Target, a bacterial YozE SAM-like protein: MDEQEQKYIDGFNSGYLLAKHEPTLAAQITASPNDHNPFFSGLVNGKSEYEREVREWAKSFSRGAPAQDDRDINRDR

Starting design, a 74-residue minibinder: NDEKEKELFEKLMKIVIDKITKKITAKYKAKAKDPEERKRARKKVKLIIKIIKDIIENPFDDPEQLLNFLKALQ

Backbone model:
Amino acid sequence: MDEQEQKYIDGFNSGYLLAKHEPTLAAQITASPNDHNPFFSGLVNGKSEYEREVREWAKSFSRGAPAQDDRDINRDR
Amino acid sequence: NDEKEKELFEKLMKIVIDKITKKITAKYKAKAKDPEERKRARKKVKLIIKIIKDIIENPFDDPEQLLNFLKALQ
Repeated sequence: MDEQEQKYIDGFNSGYLLAKHEPTLAAQITASPNDHNPFFSGLVNGKSEYEREVREWAKSFSRGAPAQDDRDINRDR
Repeated sequence: NDEKEKELFEKLMKIVIDKITKKITAKYKAKAKDPEERKRARKKVKLIIKIIKDIIENPFDDPEQLLNFLKALQ
């Protein structure tokens, strides 16, 4: 694994955990785009992954909760 | 990168780290009302400081990014 790939992975893990525990700080750190720094790119993507997981969880909860009267929920996952 | 920009960059990083550390420590210290909460607060502060160190080991691209971040912390 080369140095840039390791930096991306480290950034990804850091961004995921930061978004989980300090979402405001994560947003502030990643507010400026920075595609040239692999750690920073990882940080952005890790944050995005946590946020995606939260949105997916919220969507599945909402779809299940109404029980549907079935508005043709898309429980197709 | 010349020595002047590197010195400014390091100075800004130190200011950012100090400000974040103070804010995070105060936040979790104020929340910790008993020994168990204090343990959890210490662990969370350690995690956040590790993340900040990882950012410092892989520096922002330039001082403007750090300056903008410092402004956002205020």

The site was mostly helical, with a nonpolar surface formed by target L17, L18, L25, I29, F39, F40 and L43. Target H21 and E22 made one polar border, and a loop carrying N34, D35 and N37 made another. The binder laid I51 and I55 of its second helix on the nonpolar surface, met target E22 with K27 and Y28 of its first helix, and reached target Q28 and N34 with its third. All structures and binding effects here were computed, not measured, and may be mistaken.

Each trial started from the best design so far, called the parent.

## Trial 1: I51E, D61S, Q65Y

With I51E, D61S and Q65Y, the binder was predicted to bind more weakly. In the parent, I51 lay against target S14, L17 and L18, D61 grazed the target loop, and Q65 hydrogen-bonded to target N34. The variant could not be placed reliably. A charge among leucines was a plausible cost, but the replacements were not separated.

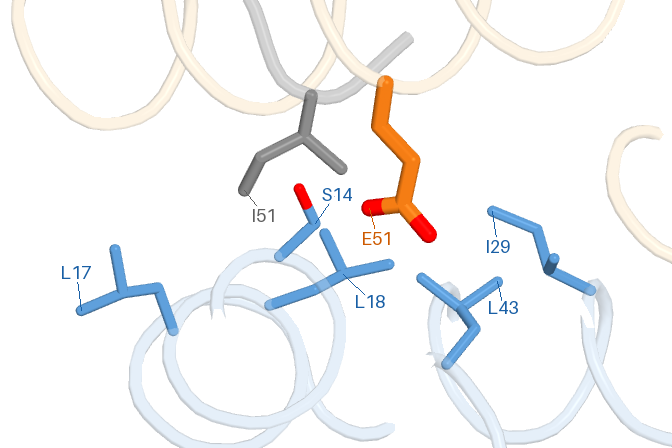
I51E overlaid on the parent's pose near target S14, L17 and L18, with the old side chain gray, the new one orange and target residues blue. These views use one predicted model apiece and draw its polar contacts as dashes; the text follows the consensus of the predictions, so the two can differ.

## Trial 2: A72E

A72E, in the third helix, left predicted binding about the same and was not kept. Glutamate still touched target Q28, although the backbone hydrogen bond made by alanine disappeared, suggesting that this bond was dispensable.

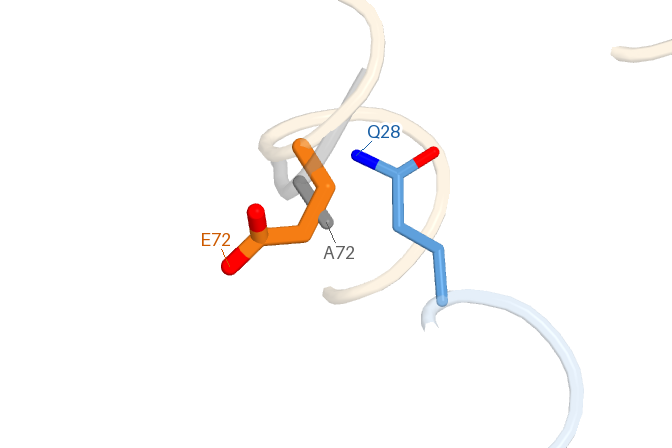
A72E beside target Q28.

## Trial 3: I20E, I51W, F60Y

The combination I20E, I51W and F60Y was predicted to bind more weakly. Binder I20 had brushed target L25, and F60 had rested on target F40. No dependable complex emerged to show the new contacts. Tryptophan may have crowded the place that isoleucine filled beside target L17 and L18, though either accompanying replacement could have contributed.

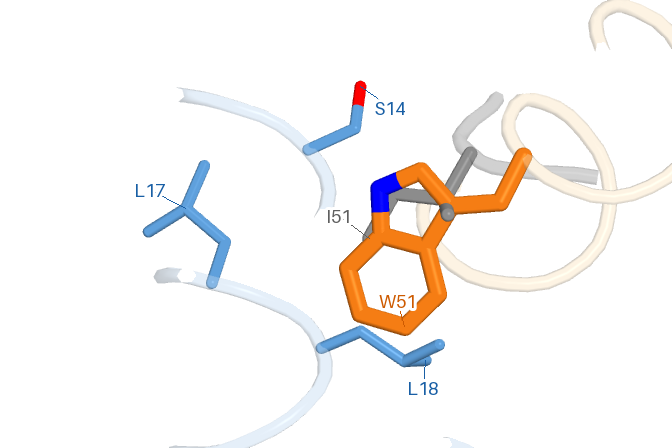
I51W overlaid on the parent's pose, with target S14, L17 and L18.

## Trial 4: L73K

L73K made little difference to predicted binding, and the parent stayed. This leucine, near the binder's C-terminus, had only skimmed target L25 and Q28, and lysine made no lasting contact. There was apparently little to lose.

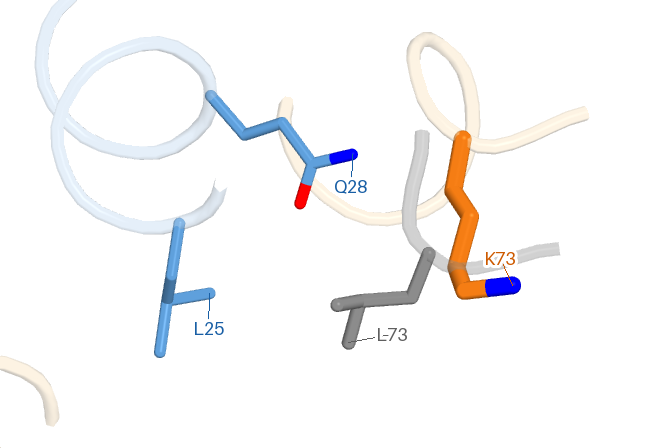
L73K near target L25 and Q28.

## Trial 5: D61T

The loop replacement D61T was predicted to bind about as tightly as the parent and was set aside. Threonine gave up faint contacts with target N34 and N37. Elsewhere, binder Y28 gained a hydrogen bond to the backbone of target H21, while binder I51 left target L17 and binder P59 lost its backbone bond to target N37. These shifts may have balanced out.

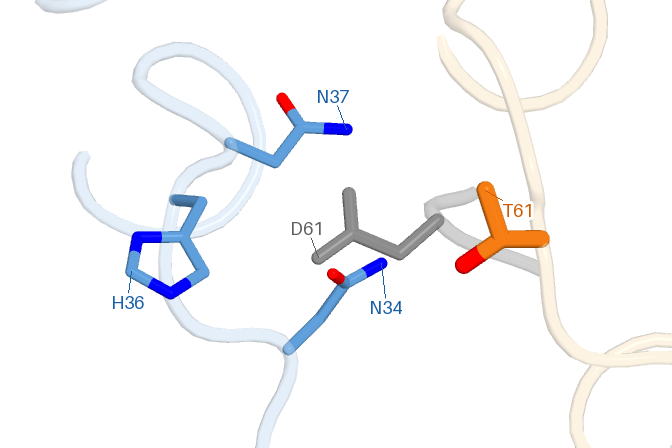
D61T near target N34, H36 and N37.

## Trial 6: I55M

I55M weakened predicted binding. The isoleucine had sat in the middle of the nonpolar surface, against target I29, F39 and L43, and the variant had no trustworthy placement. Since methionine is also nonpolar, its greater length or flexibility was the likelier problem.

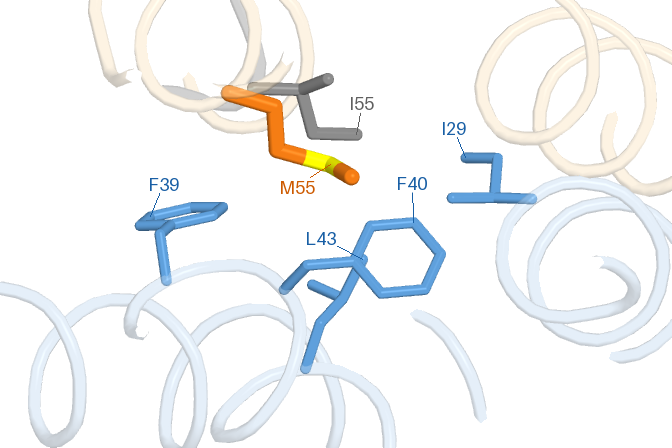
I55M overlaid on the parent's pose among target I29, F39, F40 and L43.

## Trial 7: P59V

With P59V, the binder was predicted to bind much more tightly, and this variant became the parent. Proline, at the end of the second helix, had made a backbone hydrogen bond to target N37. Valine made one to target N34 instead and nestled against target F39 and F40.

Binder I55 also reached target S14 and L18, and binder N58 bonded to target K7. In exchange, binder I48 left target E22, binder I51 left target L18, and binder Q65 lost its hydrogen bond to target N34. Covering the phenylalanines probably helped, and restoring the backbone NH that proline lacks may have steadied the helix end.

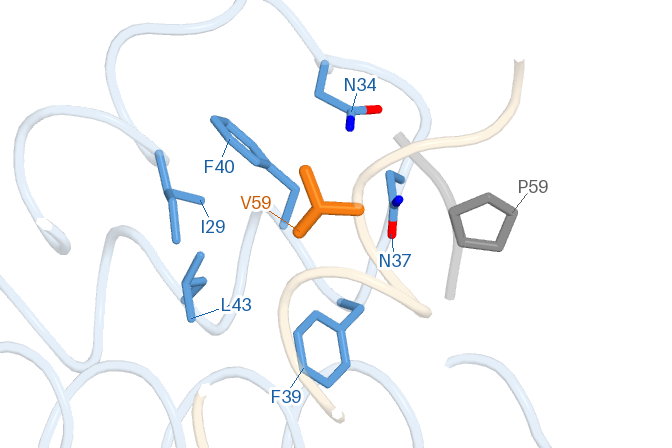
P59V with target N34, N37, F39 and F40.

## Trial 8: I48L

I48L, in the second helix, was predicted to bind more tightly and was carried forward. Both side chains leaned on target H21, so the contacts did not explain the gain. Leucine's stronger preference for helices was one possible cause.

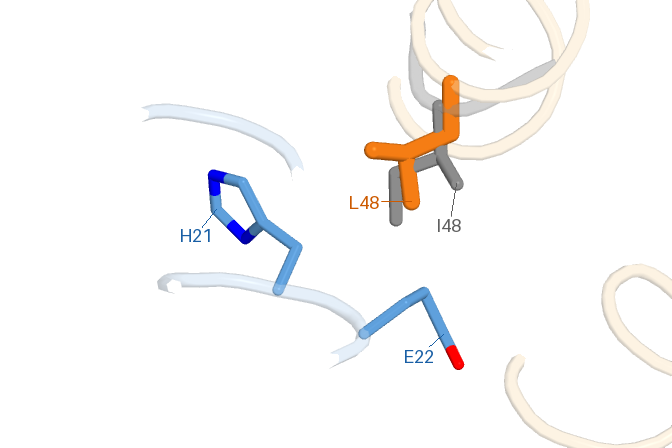
I48L beside target H21 and E22.

## Trial 9: E57K

Predicted binding was essentially unchanged by E57K, which was not retained. Neither side chain at this second-helix position engaged the target consistently, which probably explained why reversing the charge mattered so little.

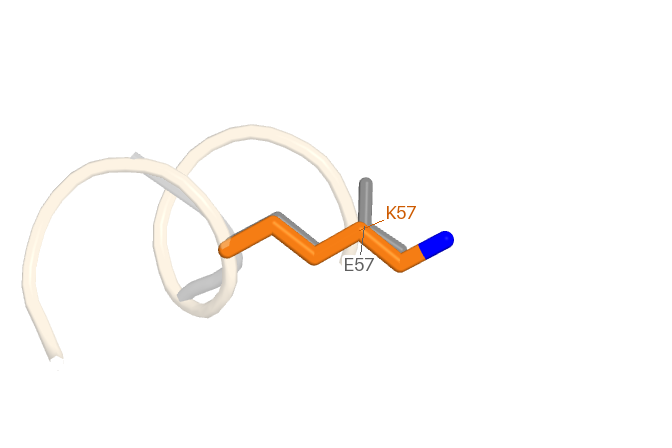
E57K, with no target residue near enough to be drawn.

## Trial 10: I55W

The I55W variant was predicted to bind far more weakly. Isoleucine had touched target S14, L18, I29, F39 and L43, whereas tryptophan kept only I29 and L43. Binder V59 also parted from target I29, and binder A72 lost its backbone bond to target Q28. Despite new contacts at the polar borders, the bulky ring seemed to spoil the central fit.

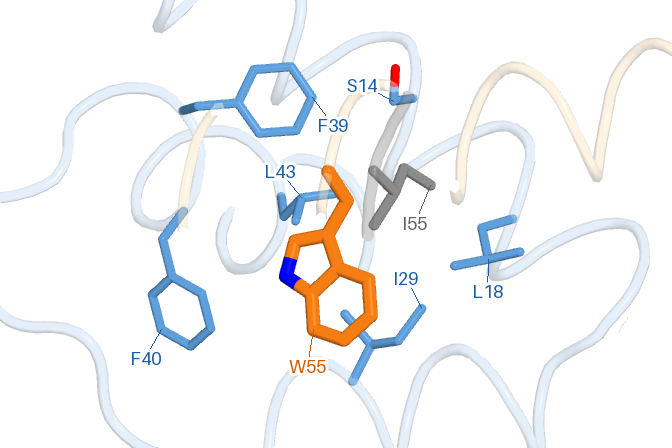
I55W among target S14, L18, I29, F39 and L43.

## Trial 11: Y28E, L48I, I56V

Together, Y28E, L48I and I56V gave weaker predicted binding. Tyrosine had hydrogen-bonded to target E22 and the backbone of target H21; glutamate lost both bonds and put a negative charge beside E22. L48I preserved contact with H21 but undid an earlier favorable replacement, and I56V removed a light touch on target I29. Repulsion was a likely contributor, though it was not isolated.

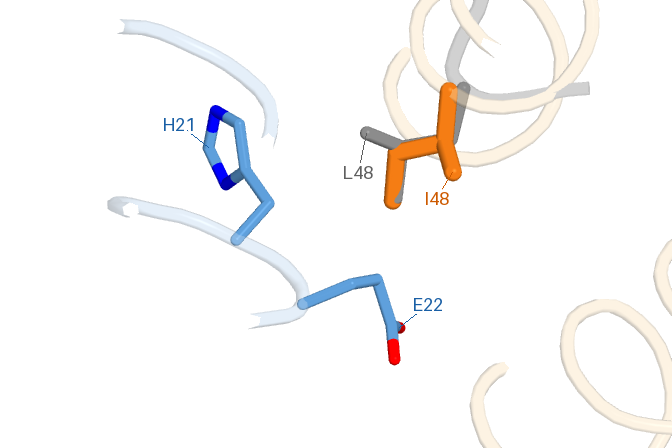
L48I beside target H21 and E22.

## Trial 12: K27P

With K27P, the binder was predicted to bind more weakly. The salt bridge to target E22 vanished, along with the hydrogen bond from binder Y28 to the same glutamate. Binder I51 also lost target S14 and L17. These wider losses suggested that proline disturbed the first helix as well as removing a useful charge.

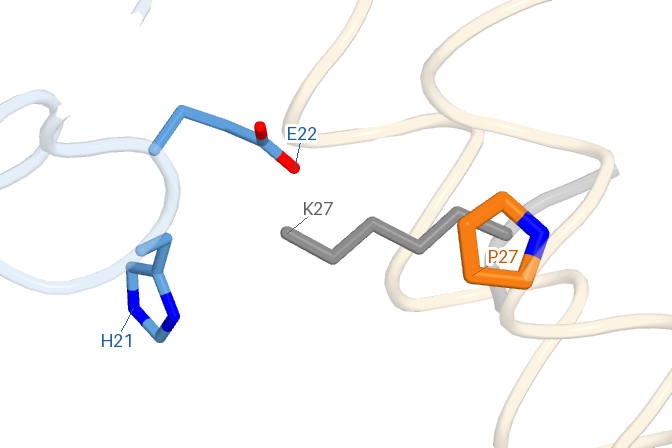
K27P near target H21 and E22.

## Trial 13: R42I, I52V, I55V

The second-helix replacements R42I, I52V and I55V produced a design predicted to bind more tightly, which became the parent. Binder position 42 had no persistent target contact before or after. V52 kept target L25, and V55 kept target I29, F39 and L43, but both withdrew from target L18, and V55 from S14 too.

Meanwhile, binder I56 and F60 settled against target I29, and binder V59 traded its backbone bond to target N34 for close packing with that residue. The shorter side chains may have let their neighbors approach, but no single replacement could be credited.

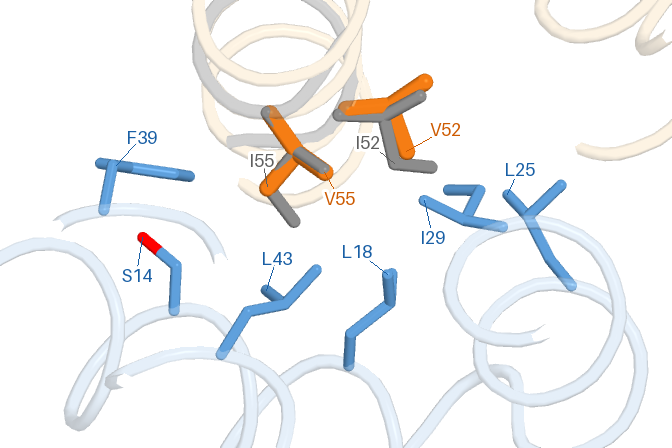
I55V and I52V with target L18, L25, I29, F39 and L43.

## Trial 14: Q65N

Q65N, in the third helix, was predicted to bind more weakly. Glutamine had rested against target N34, and asparagine, one methylene shorter, apparently could not reach. Binder V59 reverted from packing to a backbone bond with N34, while binder V52 and F60 lost target L25 and I29, respectively.

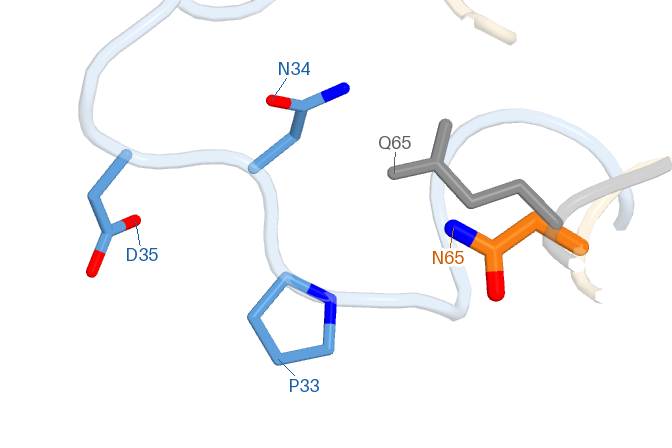
Q65N near target P33, N34 and D35.

## Trial 15: Y28D, I56F, F60G

Much weaker binding was predicted for Y28D, I56F and F60G together. None of the new residues held a steady contact. The tyrosine's hydrogen bonds to target H21 and E22 were gone, as were the contacts of binder I56 with target I29 and of binder F60 with target I29, S32 and N34. Damage at both borders could have accounted for the size of the loss.

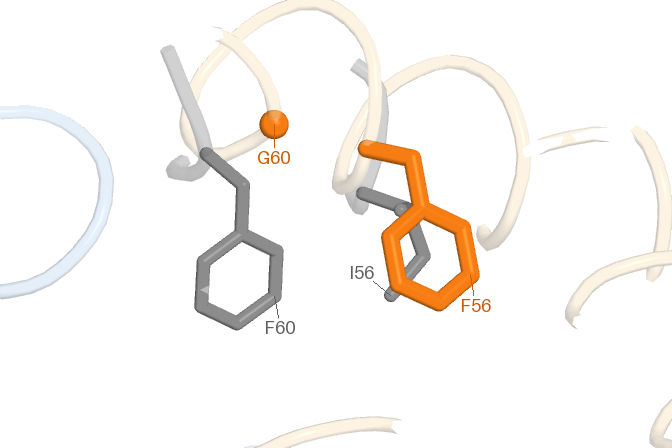
F60G and I56F with the parent overlaid on the new pose, where no target residue was near enough to be drawn.

## Trial 16: V55P, I56R, A72L

The variant carrying V55P, I56R and A72L was predicted to bind far more weakly. Binder V55 and I56 had both covered target I29, while A72 only grazed target Q28. No reliable complex was obtained. Proline within the helix and arginine facing a nonpolar surface were both plausible causes.

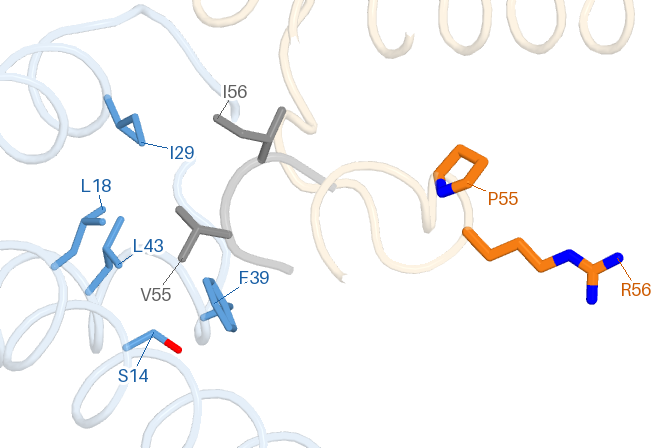
V55P and I56R overlaid on the parent's pose, with target L18, I29, F39 and L43.

## The resulting design

The best design came from trial 13. It carried R42I, I48L, I52V, I55V and P59V, and was predicted to bind much more tightly than the starting design.

Final sequence: NDEKEKELFEKLMKIVIDKITKKITAKYKAKAKDPEERKRAIKKVKLLIKIVKDVIENVFDDPEQLLNFLKALQ

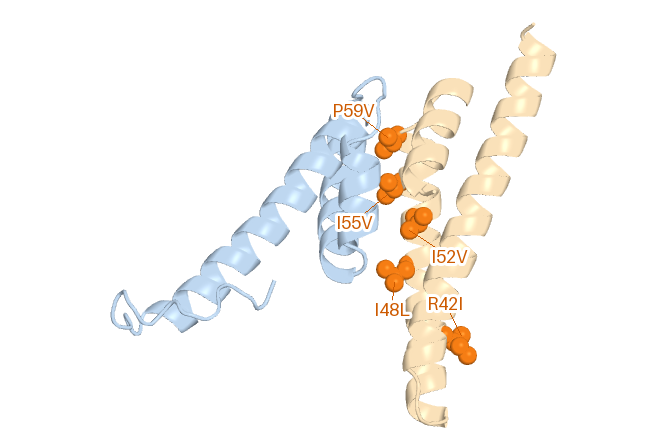
The final complex, with the target pale blue, the binder pale orange and side chains that differed from the start as orange spheres.

The predictions favored compact nonpolar side chains along the binder's second helix. The clearest gains came from valine at 59, against target F39 and F40, and leucine at 48, against target H21. Position 55, facing target I29, F39 and L43, suited isoleucine or valine, with valine preferred only as tested alongside I52V and R42I. Binder I51, V52, I56 and F60 extended this surface.

At the borders, the favored designs kept lysine at 27 and tyrosine at 28 to pair with target E22, and a glutamine at 65 long enough to reach target N34. The single replacements at binder positions 57, 61, 72 and 73 mattered little. The predictions argued against methionine or tryptophan at 55, proline at 27 and asparagine at 65. Less certainly, because the evidence came from combined replacements, they also disfavored acids at 28, charge or bulk at 51 and 56, proline at 55 and glycine at 60.